The target is the alpha subunit of bacterial D-ornithine 4,5-aminomutase. Its site is mostly helical, with a long hydrophobic stretch bordered by charged side chains.

Target sequence: MTDDRIARFEKRRETLKKMNDEQLKARFWELCNKVVEPVLDLARTHTSPSIERAVLLRMGVDSVSSHGVVDRVQEAGLLAKGAGHCVLKVAQKTGKDIRGAAQAILDDKTVLNGLF

The starting design, a 67-residue minibinder with three helices: QVRRSARRFFRRLLRALPRIARFAFSARPDVEDPEEFVRETMYSALEELLREISPEEAVEMLEEILD

Folding the sequences together gives this model.
């Protein structure tokens, strides 16, 4: 551990010892904002098949179907638009519910054409 | 001991935040302000963390992560 790291650690502990509960809670929320903003930037601009599959699971698409739907959304070049958004657009296009829209994508990937 | 469990919980929360945020952007296009919805969801989870540990411990954890 370098001398600079040791000095930074000790200064932080001395500062925290001087703070009351109100000040500590205010500091906590300030730091939370520094954590949350990079996460929002990442979620806005980056995704993956694993992340998009988790979205479909939360929407009520079963585990096996979610893999296939994500694969077809990715093949269509639509992963960044969101697999959930694709399912919602297909549901609107076909008049089906969420699970029916997911099945429609599995039955015929061309249903993804022209959604955006 | 509680402190160690809270640190594991917080790290799991951070790893899950991209999925939570992506759900708002991906599955809820009808939400008027998706970023604010995600912030409110994340802050609600972080409020629950403060019920499990002291404010001093919570600040220490966040400073270590951001350092």
């Amino acid at each position: 551990m370098t001398d600079d790291r040791i000095a930074r650690f000790e200064k932080r502990r001395e500062t925290l010892k001087k703070m009351n509960d109100e000040q500590l809670k205010a500091r906590f929320w300030e730091l939370c904002n520094k954590v949350v903003e990079p996460v929002l930037d990442l979620a806005r601009t980056h995704t993956s098949p694993s992340i998009e599959r988790a979205v479909l699971l939360r929407m009520g698409v079963d585990s096996v179907s979610s893999h296939g739907v994500v694969d077809r959304v990715q093949e269509a070049g639509l992963l960044a638009k969101g697999a959930g958004h694709c399912v919602l657009k297909v549901a609107q296009k076909t008049g089906k519910d969420i699970r029916g829209a997911a099945q429609a994508i599995l039955d015929d990937k061309t249903v993804l054409n022209g959604l955006f | 001991q509680v402190r160690r469990s809270a640190r594991r919980f917080f790290r799991r929360l951070l790893r899950a935040l991209p999925r939570i945020a992506r759900f708002a952007f991906s599955a809820r296009p009808d939400v008027e302000d998706p970023e604010e919805f995600v912030r409110e969801t994340m802050y609600s989870a972080l409020e629950e963390l403060l019920r499990e540990i002291s404010p001093e411990e919570a600040v220490e954890m966040l400073e270590e992560i951001l350092d």

Every structure and binding outcome here comes from computation rather than measurement.

Problem: So if I introduce L14A+F25Y into the binder, does predicted binding go down?

Solution: Yes, it drops. In helix 1, L14 only grazes target V35, while F25 rests against target A43 and R44. Alanine removes bulk and tyrosine adds a hydroxyl, but the mutant cannot be placed reliably, so contacts offer no explanation. The starting design remains the current lead.

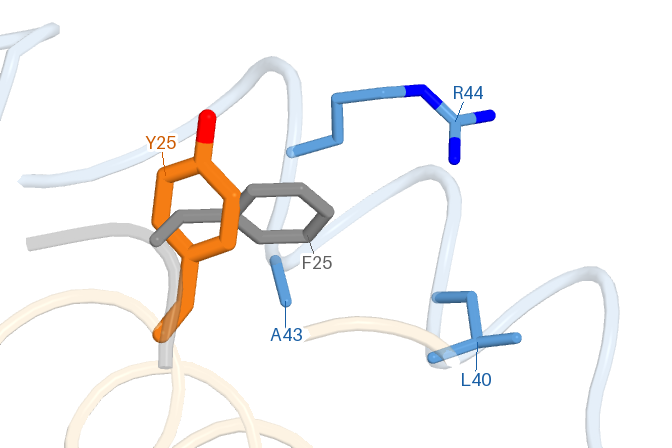
F25Y is shown with the old side chain gray, the new one orange, and target L40, A43 and R44 blue. The close-ups each come from a single predicted structure, whose polar contacts are dashed; the text follows the consensus of the predictions, so the two can differ.

Problem: Could I trouble you to assess whether R22Y+M42K makes a better or a worse binder?

Solution: A worse one, by prediction. R22 in helix 1 forms a salt bridge with target E52 and hydrogen bonds to the target backbone at A43 and A80. M42 in helix 2 covers target V36 and V39. No trustworthy pose emerges, but removing a paired charge or putting lysine against hydrophobic residues could each be costly.

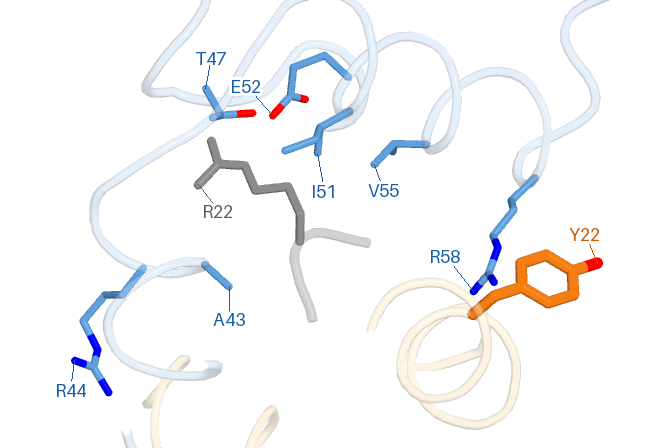
R22Y is overlaid on the earlier pose, near target A43, T47, I51 and E52.

Problem: Does V59L damage binding to the target?

Solution: It does; predicted binding suffers. V59 in helix 3 nestles among target L16, L24, R27 and F28. Leucine is also hydrophobic but reaches farther, so it may not fit, though there is no dependable pose to check.

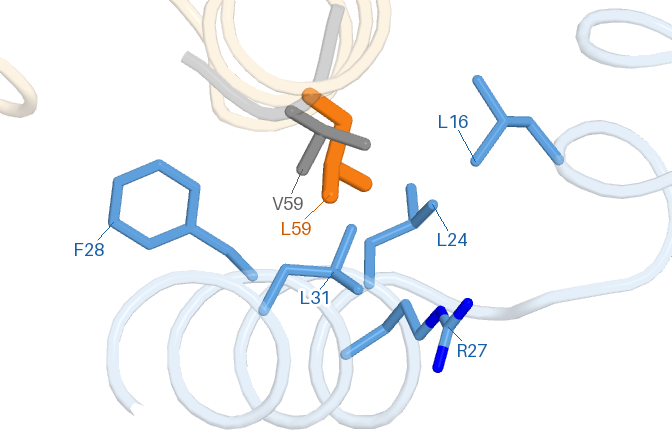
V59L appears among target L16, L24, R27 and F28.

Problem: In what direction, if any, would P55L move predicted binding?

Solution: Upward. At the start of helix 3, leucine keeps proline's contacts with target L24 and K25 and also reaches F28. Covering that ring from here seems to outweigh the packing lost by binder L46, L50 and V59. This mutant becomes the current lead.

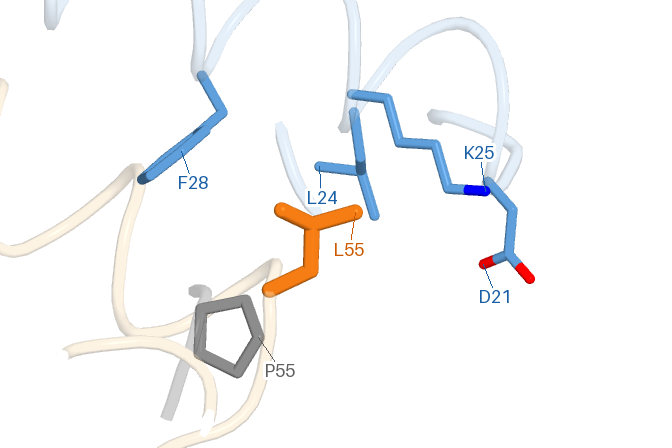
P55L is shown beside target L24, K25 and F28.

Problem: If E56R went into the binder, would the modelled complex be more or less stable?

Solution: About equally stable. E56 in helix 3 hardly reaches the target, whereas arginine hydrogen bonds to the target backbone at L16 and M19 and leans on L24. The cost of immobilizing a long, well-hydrated side chain may cancel those gains. The change is not kept.

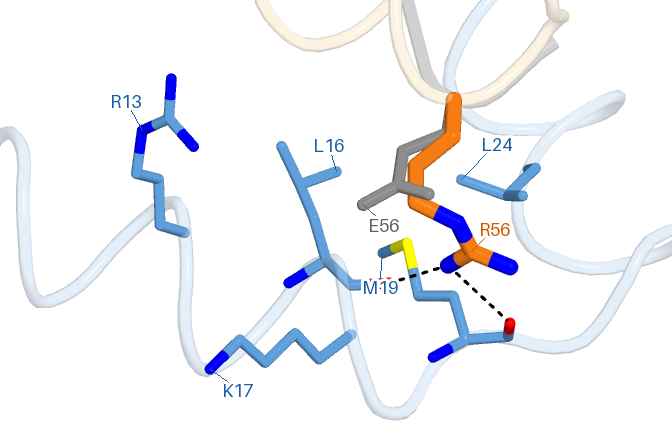
E56R appears with target L16, M19 and L24.

Problem: So if I introduce E35R+E63D, does predicted binding go down?

Solution: Yes, it falls. In helix 2, E35R trades a salt bridge with target R44 for bridges with target E37 and D41. In helix 3, D63 preserves the bridge to target R27. Binder Y43, however, loses its hydrogen bond to target N33, and helix 2 repacks. That may matter, but neither change can be singled out.

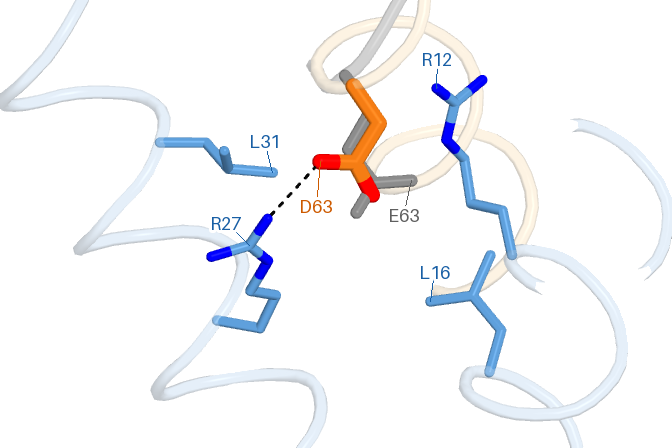
E63D is shown near target R12, R27 and L31.

Problem: Would you judge E35R+V59L to make a better or a worse binder?

Solution: A worse one is predicted. E35R puts a positive charge where glutamate pairs with target R44, and V59L enlarges a residue touching target L16, R27 and F28. The mutant's placement is uncertain, as with V59L alone, so leucine may be enough to explain the loss.

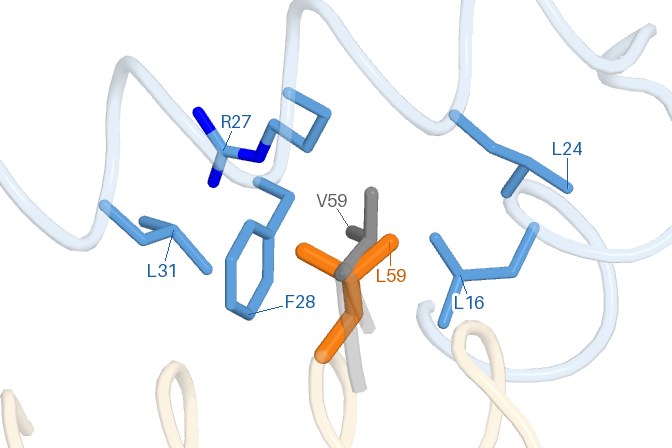
V59L is drawn with target L16, R27, F28 and L31.

Problem: Does V38A+E60D damage binding to the target?

Solution: It doesn't; predicted binding improves greatly. In helix 3, the shorter D60 stays against target L16, leaves target F9 and forms a salt bridge with target R12, which binder D67 gives up. In helix 2, A38 largely withdraws from target L40, while binder F25 and M42 now meet it. Better charge pairing, closer seating or both may be responsible. Both changes join the current lead.

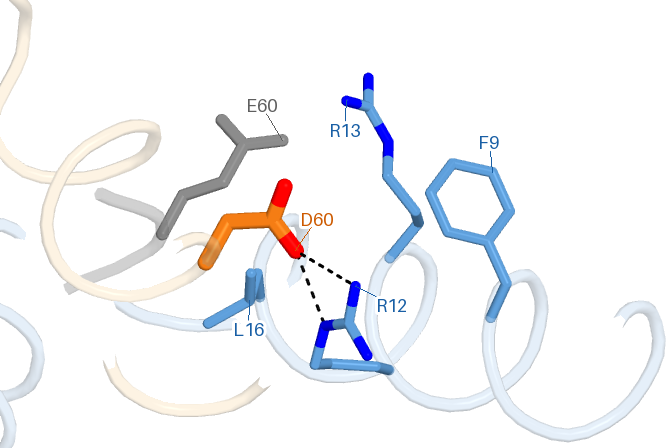
E60D appears beside target F9, R12 and L16.

Problem: In what direction, if any, would R22I+F23E move predicted binding?

Solution: Sharply downward. I22 still touches target T47 and I51, but cannot supply arginine's hydrogen bonds or its bridge to target E52. Next door, E23 pairs with target R58, while binder S26 loses its hydrogen bond to target G84. The new salt bridge apparently cannot replace that polar network.

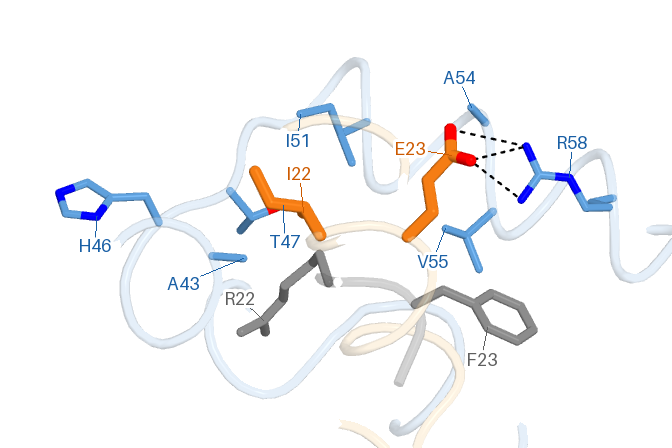
R22I+F23E is shown with target T47, I51, V55 and R58.

Problem: If V31I+E56S went into the binder, would the modelled complex be more or less stable?

Solution: More stable. Loop position 31 makes no lasting target contact with either side chain, and position 56 only brushes target L16 and L24 before and after. The contacts do not explain the gain. Both changes are carried forward in the current lead.

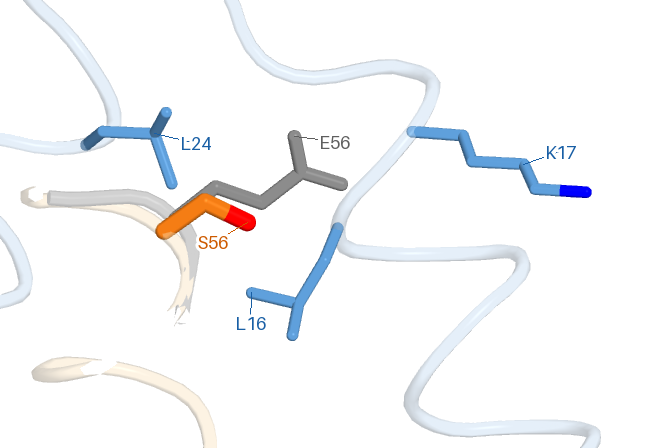
E56S appears near target L16, K17 and L24.

Problem: So if I introduce I20L+F25R, does predicted binding go down?

Solution: Yes, steeply. In helix 1, position 20 loses a glancing contact with target R58. Where F25 covers target L40, A43 and R44, arginine reaches for target E52 and the A43 backbone. The pose shifts and binder R22 loses its own bond to that backbone, suggesting that the arginines compete.

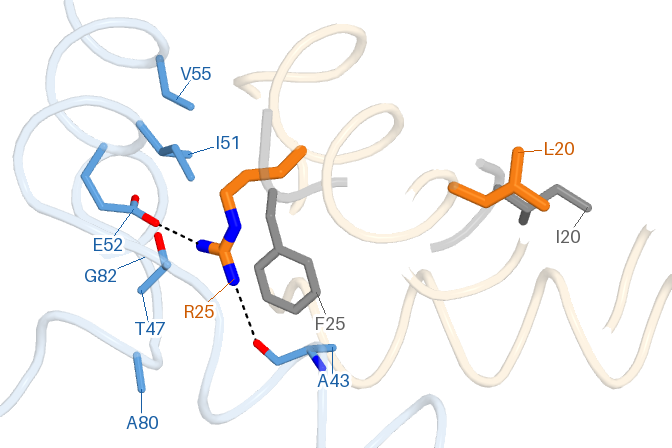
I20L+F25R is shown near target A43, T47 and E52, with the old binder overlaid on the new pose.

Problem: Could you assess whether F23A+S26N makes a better or a worse binder?

Solution: A far worse one, by prediction. In helix 1, A23 abandons the ring's contacts with target V55 and R58. N26 still hydrogen bonds to target E52 and G84, but its backbone no longer pairs with target H85, which binder P29 also leaves. Lost aromatic packing and crowding by asparagine are both plausible causes.

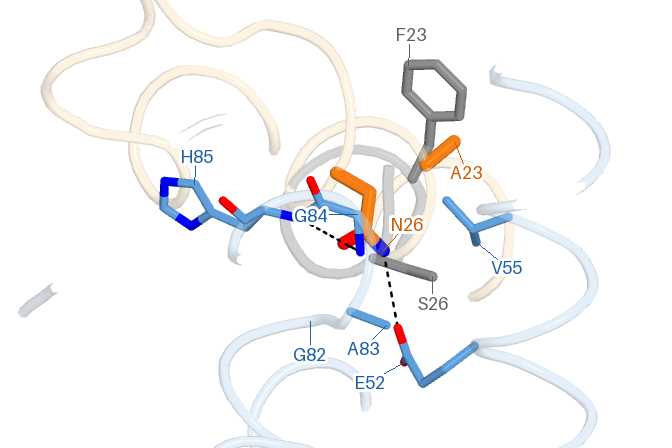
F23A+S26N appears near target E52, V55, G84 and H85, with the old binder overlaid on the new pose.

Problem: Does A21L damage binding to the target?

Solution: It does; predicted binding suffers badly. A21 in helix 1 just skims target V39 and A43. Leucine presses on the latter, while binder R19, R22 and F25 lose contact with target A54, V55 and L40, respectively. The extra bulk probably props the helix away.

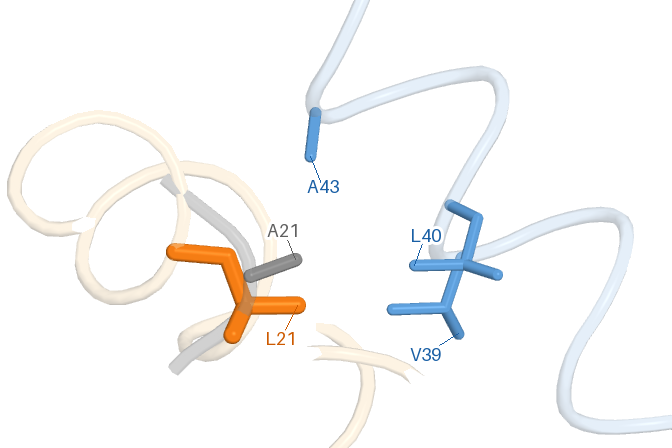
A21L is shown by target V39, L40 and A43, with the old binder overlaid on the new pose.

Problem: In what direction, if any, would L50I+L66G move predicted binding?

Solution: Downward. I50 in helix 2 still meets target F28. Near the end of helix 3, glycine surrenders leucine's contacts with target L31, K34 and V35, and binder D67 loses its bridge to target R8. Lost packing and a frayed helix could explain this, though L66G is not tested alone.

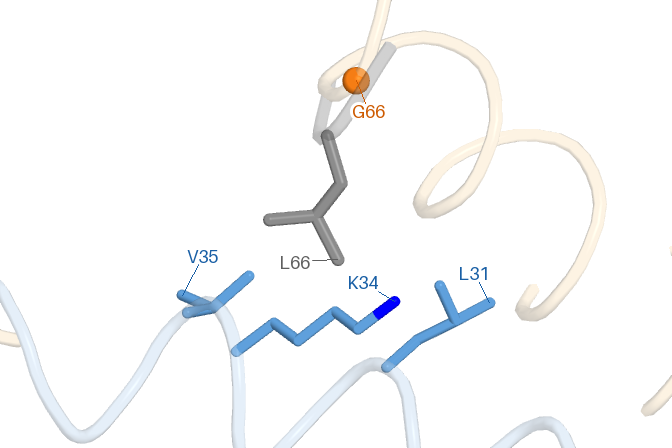
L66G appears opposite target L31, K34 and V35.

Problem: If L17M+E47D went into the binder, would the modelled complex be more or less stable?

Solution: Much less stable. M17 in helix 1 makes firmer contact with target V39, and D47 in helix 2 stays against target W29. Binder E35 comes near target E37, a possible repulsion, but the contacts do not clearly explain so large a loss.

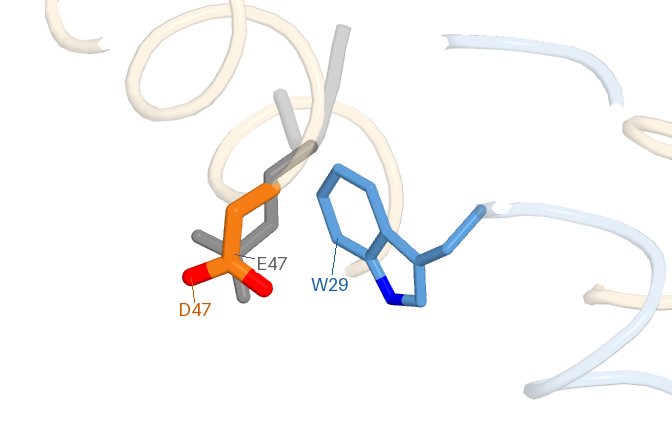
E47D is shown beside target W29.

Problem: So if I introduce F23E+E36A, does predicted binding go down?

Solution: Yes, it drops. Position 36 in helix 2 has no persistent target contact either way. E23 keeps touching target V55 and R58 and adds a salt bridge to the latter, but binder R19 now approaches that same positive charge, and binder S26 leaves target V55. Glutamate may suit this partly hydrophobic patch less than a ring does.

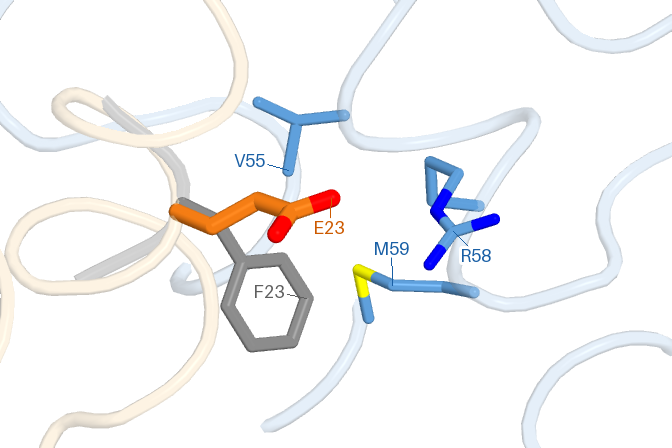
F23E appears with target V55, R58 and M59.

Problem: Could I trouble you to assess whether P29G makes a better or a worse binder?

Solution: A far worse one is predicted. In the loop after helix 1, P29 lies against target H85 and L88, whereas glycine retains only a faint touch on the latter. Proline probably supplies both a packing surface and loop rigidity.

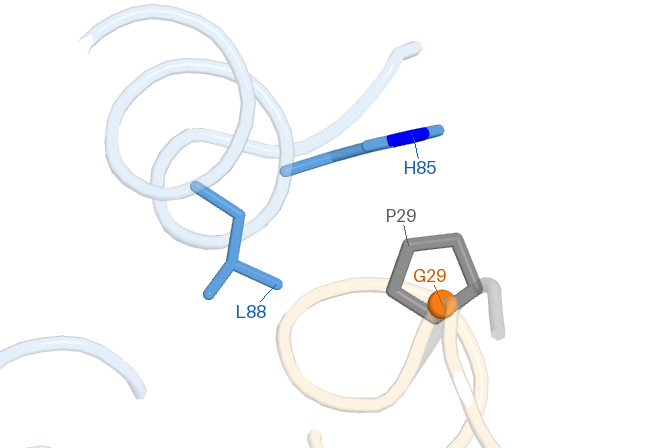
P29G is shown near target H85 and L88.

The best design overall carries V31I+V38A+P55L+E56S+E60D and is predicted to bind far better than the start, with a confidently modelled interface.

Final sequence: QVRRSARRFFRRLLRALPRIARFAFSARPDIEDPEEFARETMYSALEELLREISLSEAVDMLEEILD

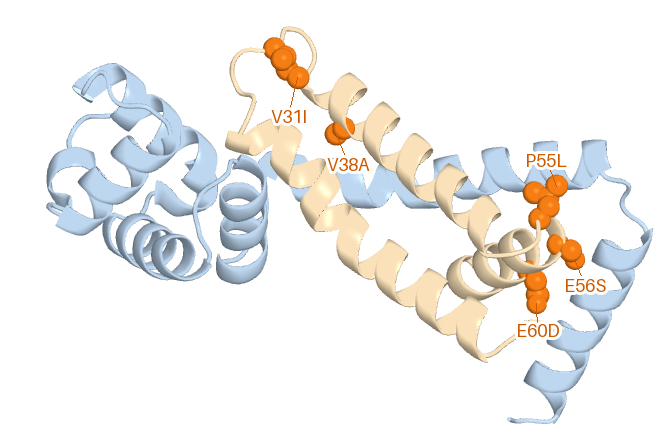
The final complex shows the target in pale blue, the binder in pale orange, and side chains that differ from the start as orange spheres.

What does this target want? In binder helix 1 and its loop, the predictions favor R22 and a small polar S26 to engage target E52 and the nearby backbone. They also favor aromatic F23 and F25, a small A21, and P29 against target H85 and L88.

Along helices 2 and 3, they favor hydrophobic cover from binder M42, Y43, L46, L50, L62 and L66, with leucine at 55 and compact valine at 59 against target F28. Acidic side chains at binder 35, 60, 63 and 67 pair with target R44, R12, R27 and R8, respectively. V38A+E60D and V31I+E56S are supported only as pairs.

The predictions argue against extra bulk at binder 21 or 59 and glycine at 29. Less directly, they discourage glycine at 66 and replacing R22 or the rings at 23 and 25. A new salt bridge or hydrogen bond is not enough to expect tighter binding, especially when neighboring contacts are lost.